# Changing a nanobody against a bacteriophage CI repressor

The target was the bacteriophage CI repressor from Bacteroidota: MQNPESQLINKRFFQAIDELVSRRVLRGKISFATKYELNPGNFYQLRKKPVNEFQLCYLTWLVRDFGVSSQWLLTGEGEMFSRRFKQ

Starting nanobody, numbered sequentially along its chain: QVQLQESGGGLEQAGDSLRLSCAASGLTYNIIALGWFRQAPGKEREFVAYINAVVGDTYYTNSVKGRFTISRDNAKNTVYLQMNSLKPEDTAVYYCARGKRVPGSIRESSFDYWGQGTQVTVSS

Here is the predicted structure of the unmutated complex.
Amino acid sequence: MQNPESQLINKRFFQAIDELVSRRVLRGKISFATKYELNPGNFYQLRKKPVNEFQLCYLTWLVRDFGVSSQWLLTGEGEMFSRRFKQ
Amino acid sequence: QVQLQESGGGLEQAGDSLRLSCAASGLTYNIIALGWFRQAPGKEREFVAYINAVVGDTYYTNSVKGRFTISRDNAKNTVYLQMNSLKPEDTAVYYCARGKRVPGSIRESSFDYWGQGTQVTVSS
């Protein structure tokens, strides 16, 4: 099975997905998959599987596109969302 | 296919209020970031207001601060621009635009879908 730190990163990834659904930025739990043209059924099942099918690029997309804090995502420290906007 | 539809434009007197709406359709996910821009006759299109739908932060161009408010309806895929204390210089075609991500800076290139525009005319 995966290293415990890797499992925690995976857990925080799905916590962020659920928060984005709660804020209605994502319509549902598979909307991340449809945005990036991933198979929705495979993506939905990732929550129940070891992290061996999890792709590192999902982390990049969450940070880059939704403003999730990379520090929080990787370490659990700080707030889930960062504020990086400049006018 | 993603479509943005502005509504609520019209003819108003100076000092009046008007509310614009921008509704998105054709998406499997909701608005992440949305901006309002405007273009007066003979001028370049300029930024008016922006909302980050993830955290709720808002930004305004200086000439509308304190008069205009951007807001998002969490239950609908719709963003509003409440325009109070209208002035003749607010006369323009107003466009809503959305980005596929939370942008690092406001530029027209940060937005990948644009509405057709709605006319706002303010007479003195």

Every structure and effect below came from comparing computed complexes, not from measurement.

## Step 1: V55T and V102F

V55T with V102F made predicted binding far weaker. In the starting binder, V55 in CDR2 lay against target F81 and R83, while V102 in CDR3 touched target F66 and hydrogen-bonded to target D65, backbone to backbone. The variant had no reliable placement, so neither change could be singled out, and the starting design remained the parent sequence.

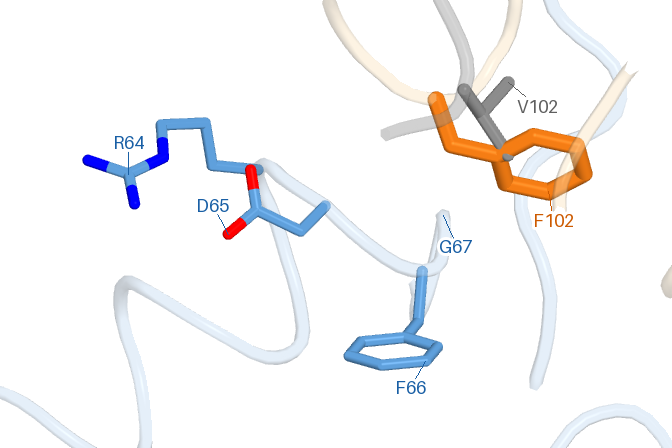
V102F near target R64, D65, F66 and G67, with the old side chain gray, the new one orange and target residues blue. Dashes in these pictures mark polar contacts in a single prediction; some don't hold up in repeat predictions, and the text doesn't count them.

## Step 2: K100E and R107T

With K100E and R107T in CDR3, the binder was predicted to hold the target far more firmly. K100 had reached target K35 through its backbone, whereas E100 formed a salt bridge with it. Replacing a like charge with an opposite one plausibly helped. Position 107 made no lasting contact either way, though R107T also removed positive charge and may have contributed. This variant became the parent sequence.

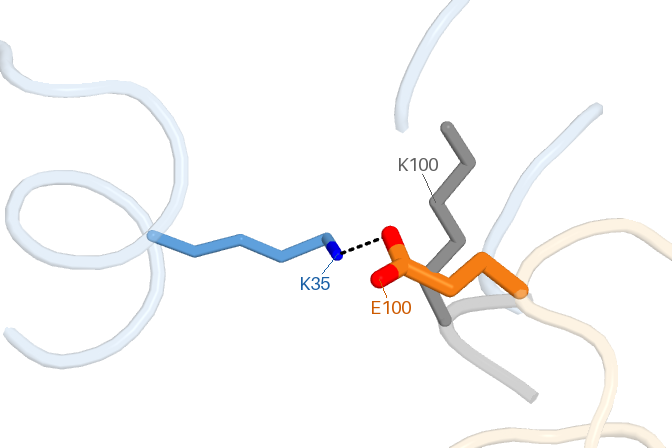
K100E beside target K35.

## Step 3: T28L and G104Y

The T28L, G104Y mutant showed diminished binding in the model. In CDR1, L28 lost threonine's backbone hydrogen bond to target R27, and neighboring binder residues let go of target R27 and K35. In CDR3, G104 had only grazed the target, while Y104 packed against and hydrogen-bonded to its R84. The CDR1 losses apparently outweighed the CDR3 gains, and both changes were dropped.

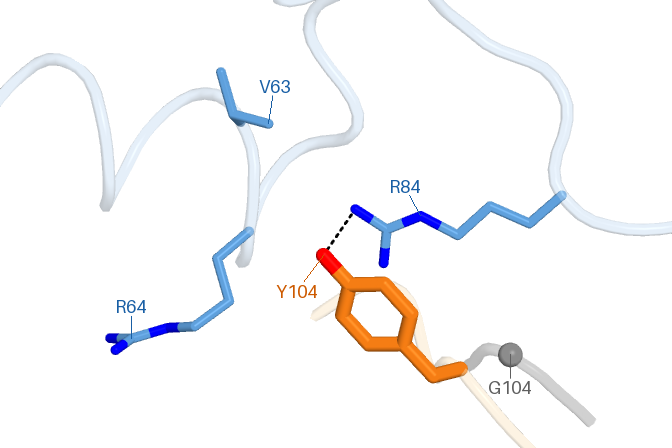
G104Y near target V63, R64 and R84.

## Step 4: N30Y and R101Q

Consider N30Y with R101Q, which greatly worsened predicted binding. Binder N30 had hydrogen-bonded to the backbone of target R24 and V25; tyrosine lost both bonds and rested on target L26. In CDR3, Q101 removed a positive charge near target R64 and touched target D65, but any relief of repulsion seemed too small to offset a disturbed CDR1. The parent sequence stayed.

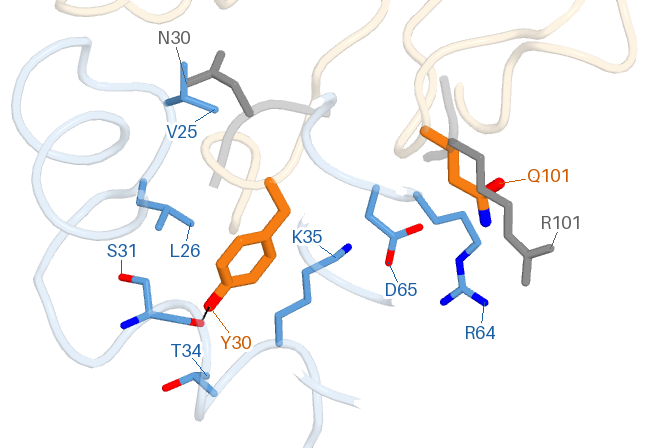
N30Y and R101Q near target V25, L26, K35, R64 and D65.

## Step 5: Y50N and D57G

For Y50N and D57G in CDR2, the predicted effect on binding was a large decrease. Y50 had leaned on target F85, and D57 had formed a salt bridge with target R83. Removing an aromatic ring and a complementary charge together probably explained why no dependable complex emerged. Neither change was kept.

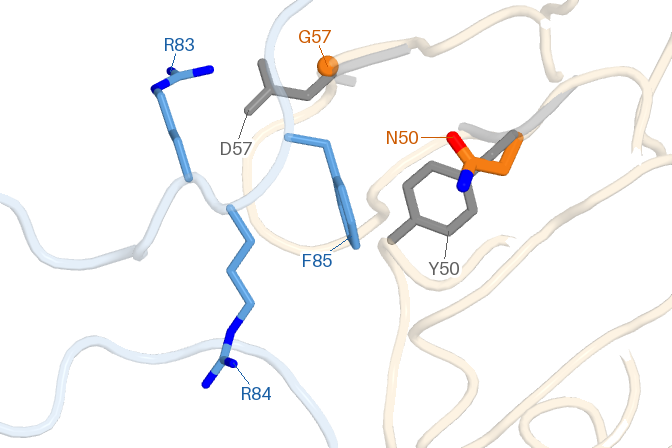
D57G and Y50N laid onto the parent's pose, near target R83, R84 and F85.

## Step 6: V54L and V55L

V54L with V55L made modelled binding much weaker. Both leucines retained the valines' packing partners, target L20, V25 and F81 for position 54, and F81 and R83 for position 55. However, the backbone hydrogen bond from position 54 to target R23 gave way to simple packing. This largely hydrophobic patch may have had little room for longer side chains, and the valines stayed.

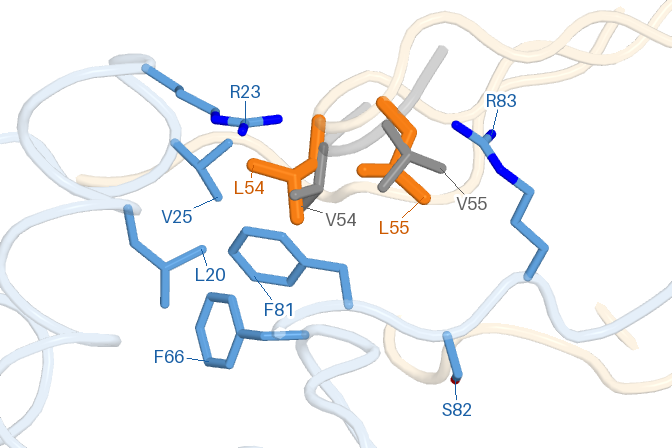
V54L and V55L near target L20, R23, V25, F81 and R83.

## Step 7: I32D and E100A

With I32D and E100A, the binder was expected to hold the target far less firmly. I32 in CDR1 had packed against target D65 and F66, where aspartate would bring a negative charge beside another. Alanine meanwhile could not maintain the salt bridge to target K35. Either could account for the uncertain placement, and both were discarded.

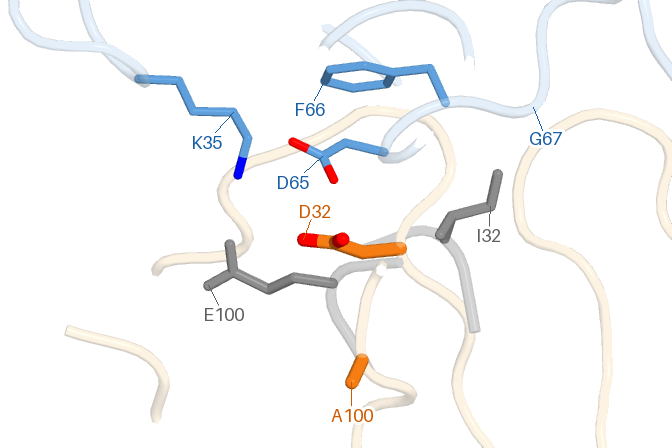
I32D and E100A laid onto the parent's pose, near target K35, D65 and F66.

## Step 8: A33L and S105E

In the A33L, S105E mutant, predicted binding was greatly diminished. A33 in CDR1 had no persistent target contact, and S105 in CDR3 only brushed target F85. The model could not settle on a complex, a result those sparse contacts did not explain. The parent sequence was retained.

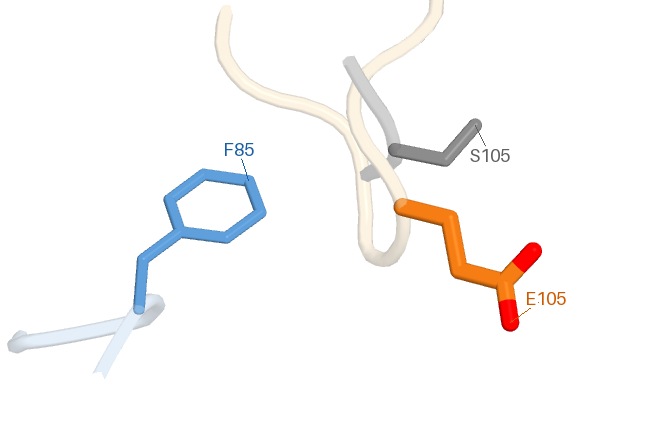
S105E laid onto the parent's pose, beside target F85.

## Step 9: V54Y and D57E

Consider next V54Y with D57E, which sharply worsened computed binding and left no trustworthy pose. Tyrosine was probably too bulky for the place valine occupied among target L20, V25 and F81. Glutamate kept the charge that paired with target R83, though its extra length may have altered the fit. Neither change went forward.

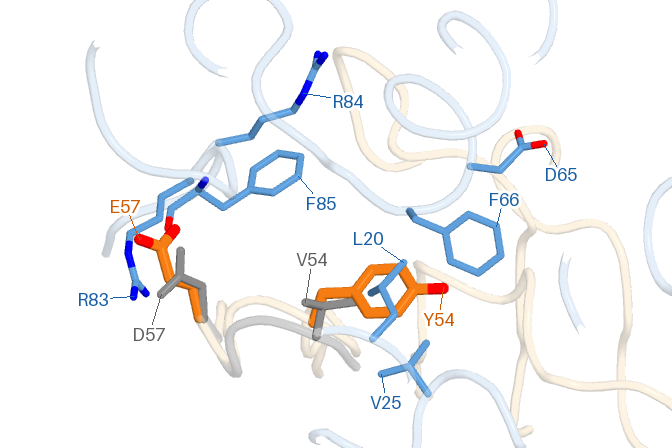
V54Y and D57E laid onto the parent's pose, near target L20, V25, R83 and F85.

## Step 10: L27Y and I32R

L27Y and I32R in CDR1 brought a steep decrease in predicted binding. Binder L27 had used its backbone to bond to target R27, and I32 had covered target D65 and F66. Arginine might have paired with D65, but no convincing complex formed. With both charges now tried, albeit alongside other changes, position 32 seemed to prefer a nonpolar residue. The parent sequence stood.

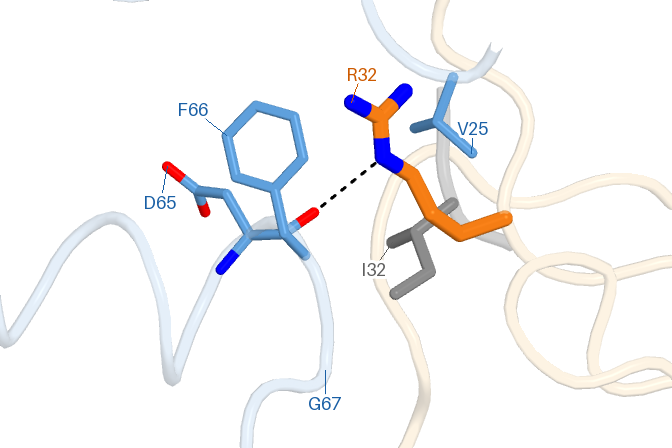
I32R near target V25, D65, F66 and G67.

## Step 11: N30L and S105I

N30L with S105I made predicted binding weaker. L30 kept the packing and backbone bond with target V25, but could not replace asparagine's side-chain hydrogen bond to the backbone of target R24. I105 lost serine's faint contact with target F85, as binder P103 also left that ring. The missing hydrogen bond was one likely cost, and the pair was set aside.

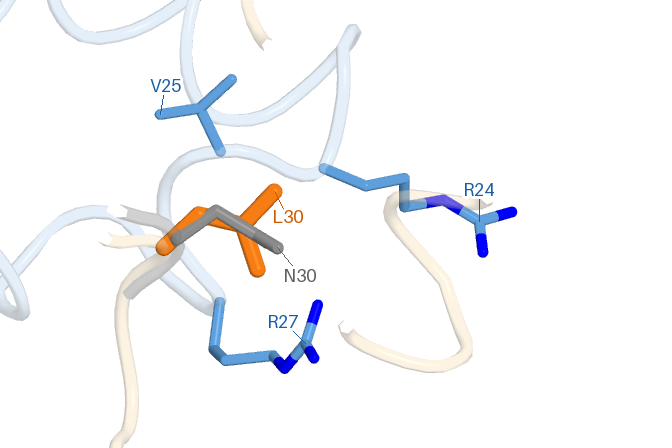
N30L near target R24, V25 and R27.

## Step 12: T28S and V102F

With T28S and V102F, the modelled binder held the target more firmly. S28 kept the backbone bond to target R27 and added one to target S31. In this parent, V102 had bonded to the backbone of target R64 and packed against target R84. F102 kept both contacts, reached target G67 and S82, and, like binder P103, gained a backbone bond to R84.

This variant became the parent sequence. V102F had also appeared in step 1, so the accompanying change or the different parent evidently mattered.

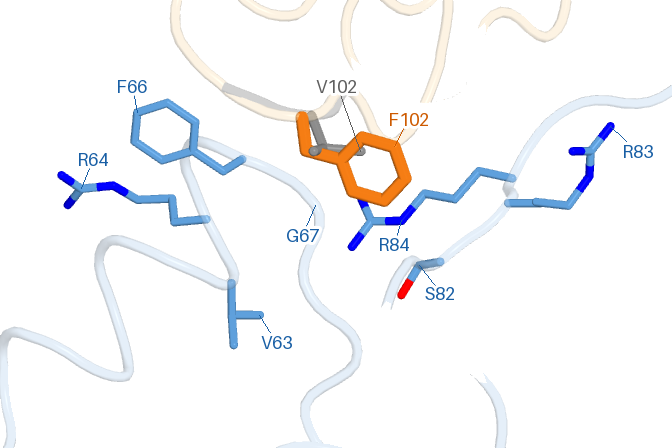
V102F near target R64, G67, S82 and R84.

## Step 13: F102N and G104T

The F102N, G104T mutant showed enhanced binding in the prediction. N102 lost the contact with target S82 but preserved the packing against target G67 and R84 and the backbone bonds to R64 and R84, so an aromatic ring appeared unnecessary. T104, like glycine, only skimmed target R84 and F85, while binder Y29 shifted from target L26 to F66. These contacts did not clearly explain the gain. Both changes entered the parent sequence.

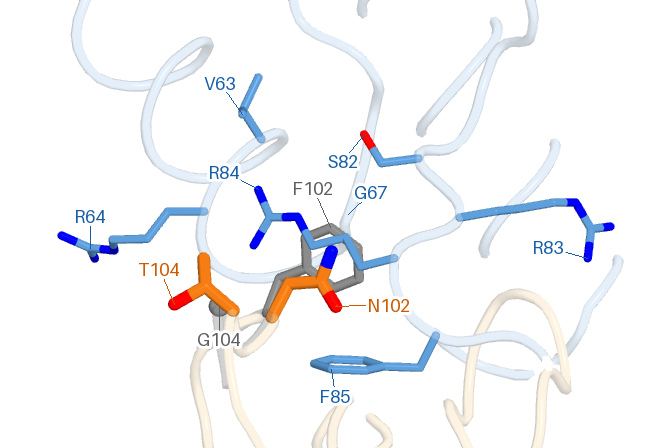
F102N and G104T near target R64, G67, S82, R84 and F85.

## Step 14: Y29F and N30D

Consider Y29F with N30D in CDR1, which worsened predicted binding considerably. Y29 had hydrogen-bonded to target K35 and packed against it and F66; F29, lacking the hydroxyl, merely grazed target R27. D30 gained a salt bridge with R27 but lost the bonds to target R24 and V25. The new charge pair apparently could not compensate, and the parent sequence was unchanged.

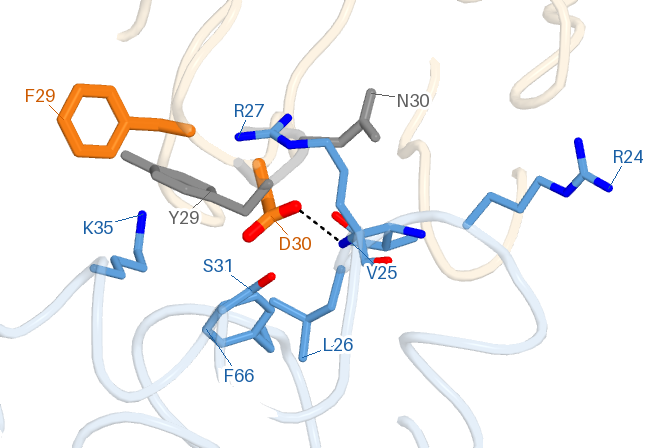
N30D and Y29F near target R24, V25, R27, K35 and F66.

## Step 15: T58Q and I106T

For T58Q and I106T, computed binding decreased greatly. In CDR2, Q58 lost threonine's light contact with the target's tail. In CDR3, T106 still touched target F85 and added Q87, but offered the ring less hydrophobic surface than isoleucine. CDR1 also lost contacts with target R27, D65 and F66, suggesting a wider shift. Both changes were dropped.

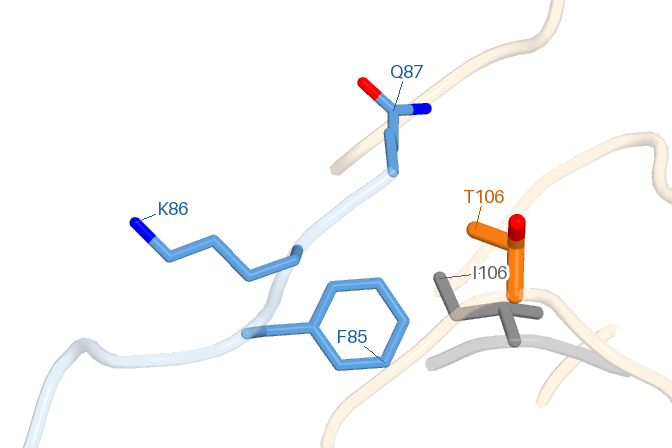
I106T near target F85, K86 and Q87.

## Step 16: S28Y and Y29L

S28Y with Y29L made predicted binding far weaker. Y28 lost serine's backbone bonds to target R27 and S31, and L29 lost tyrosine's hold on target K35 and F66. Binder N30 moved toward those last two residues and gave up its bond to target R24, suggesting that CDR1 had slipped out of place. The parent sequence was kept.

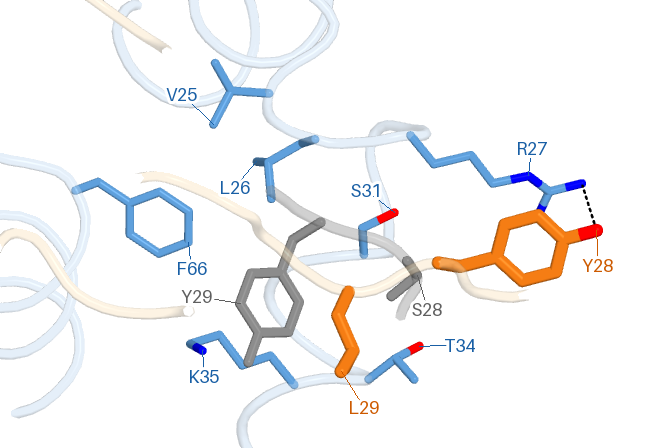
Y29L and S28Y near target V25, R27, S31, K35 and F66.

## The final design and what the target favored

The best design came from step 13 and carried T28S, K100E, V102N, G104T and R107T. It had a confidently modelled interface and was predicted to bind far better than the start.

Final sequence: QVQLQESGGGLEQAGDSLRLSCAASGLSYNIIALGWFRQAPGKEREFVAYINAVVGDTYYTNSVKGRFTISRDNAKNTVYLQMNSLKPEDTAVYYCARGERNPTSITESSFDYWGQGTQVTVSS

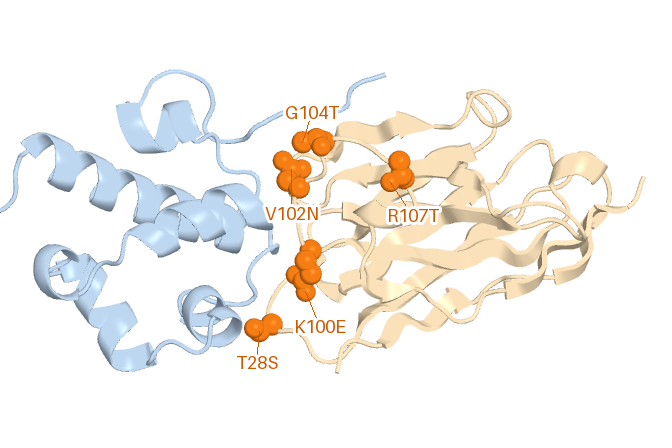
The whole final complex, with the target pale blue, the binder pale orange and side chains that differ from the start as orange spheres.

Because changes came in pairs, preferences at single positions remained inferences. In CDR1, the predictions favored a small polar residue at 28, tyrosine at 29 against target K35 and F66, asparagine at 30 for the backbone of target R24 and V25, and nonpolar isoleucine at 32. In CDR2, they favored compact valines at 54 and 55 by target F81, and aspartate at 57 opposite target R83.

In CDR3, they favored an acid at 100 facing target K35, and backbone bonds from 102 to target R64 and R84, which both asparagine and phenylalanine supplied. Binder Y50, P103 and I106 provided hydrophobic cover for target F85. The predictions argued against bulk at 28 or 54, charge at 32, replacing Y29 or N30, and giving up either salt bridge.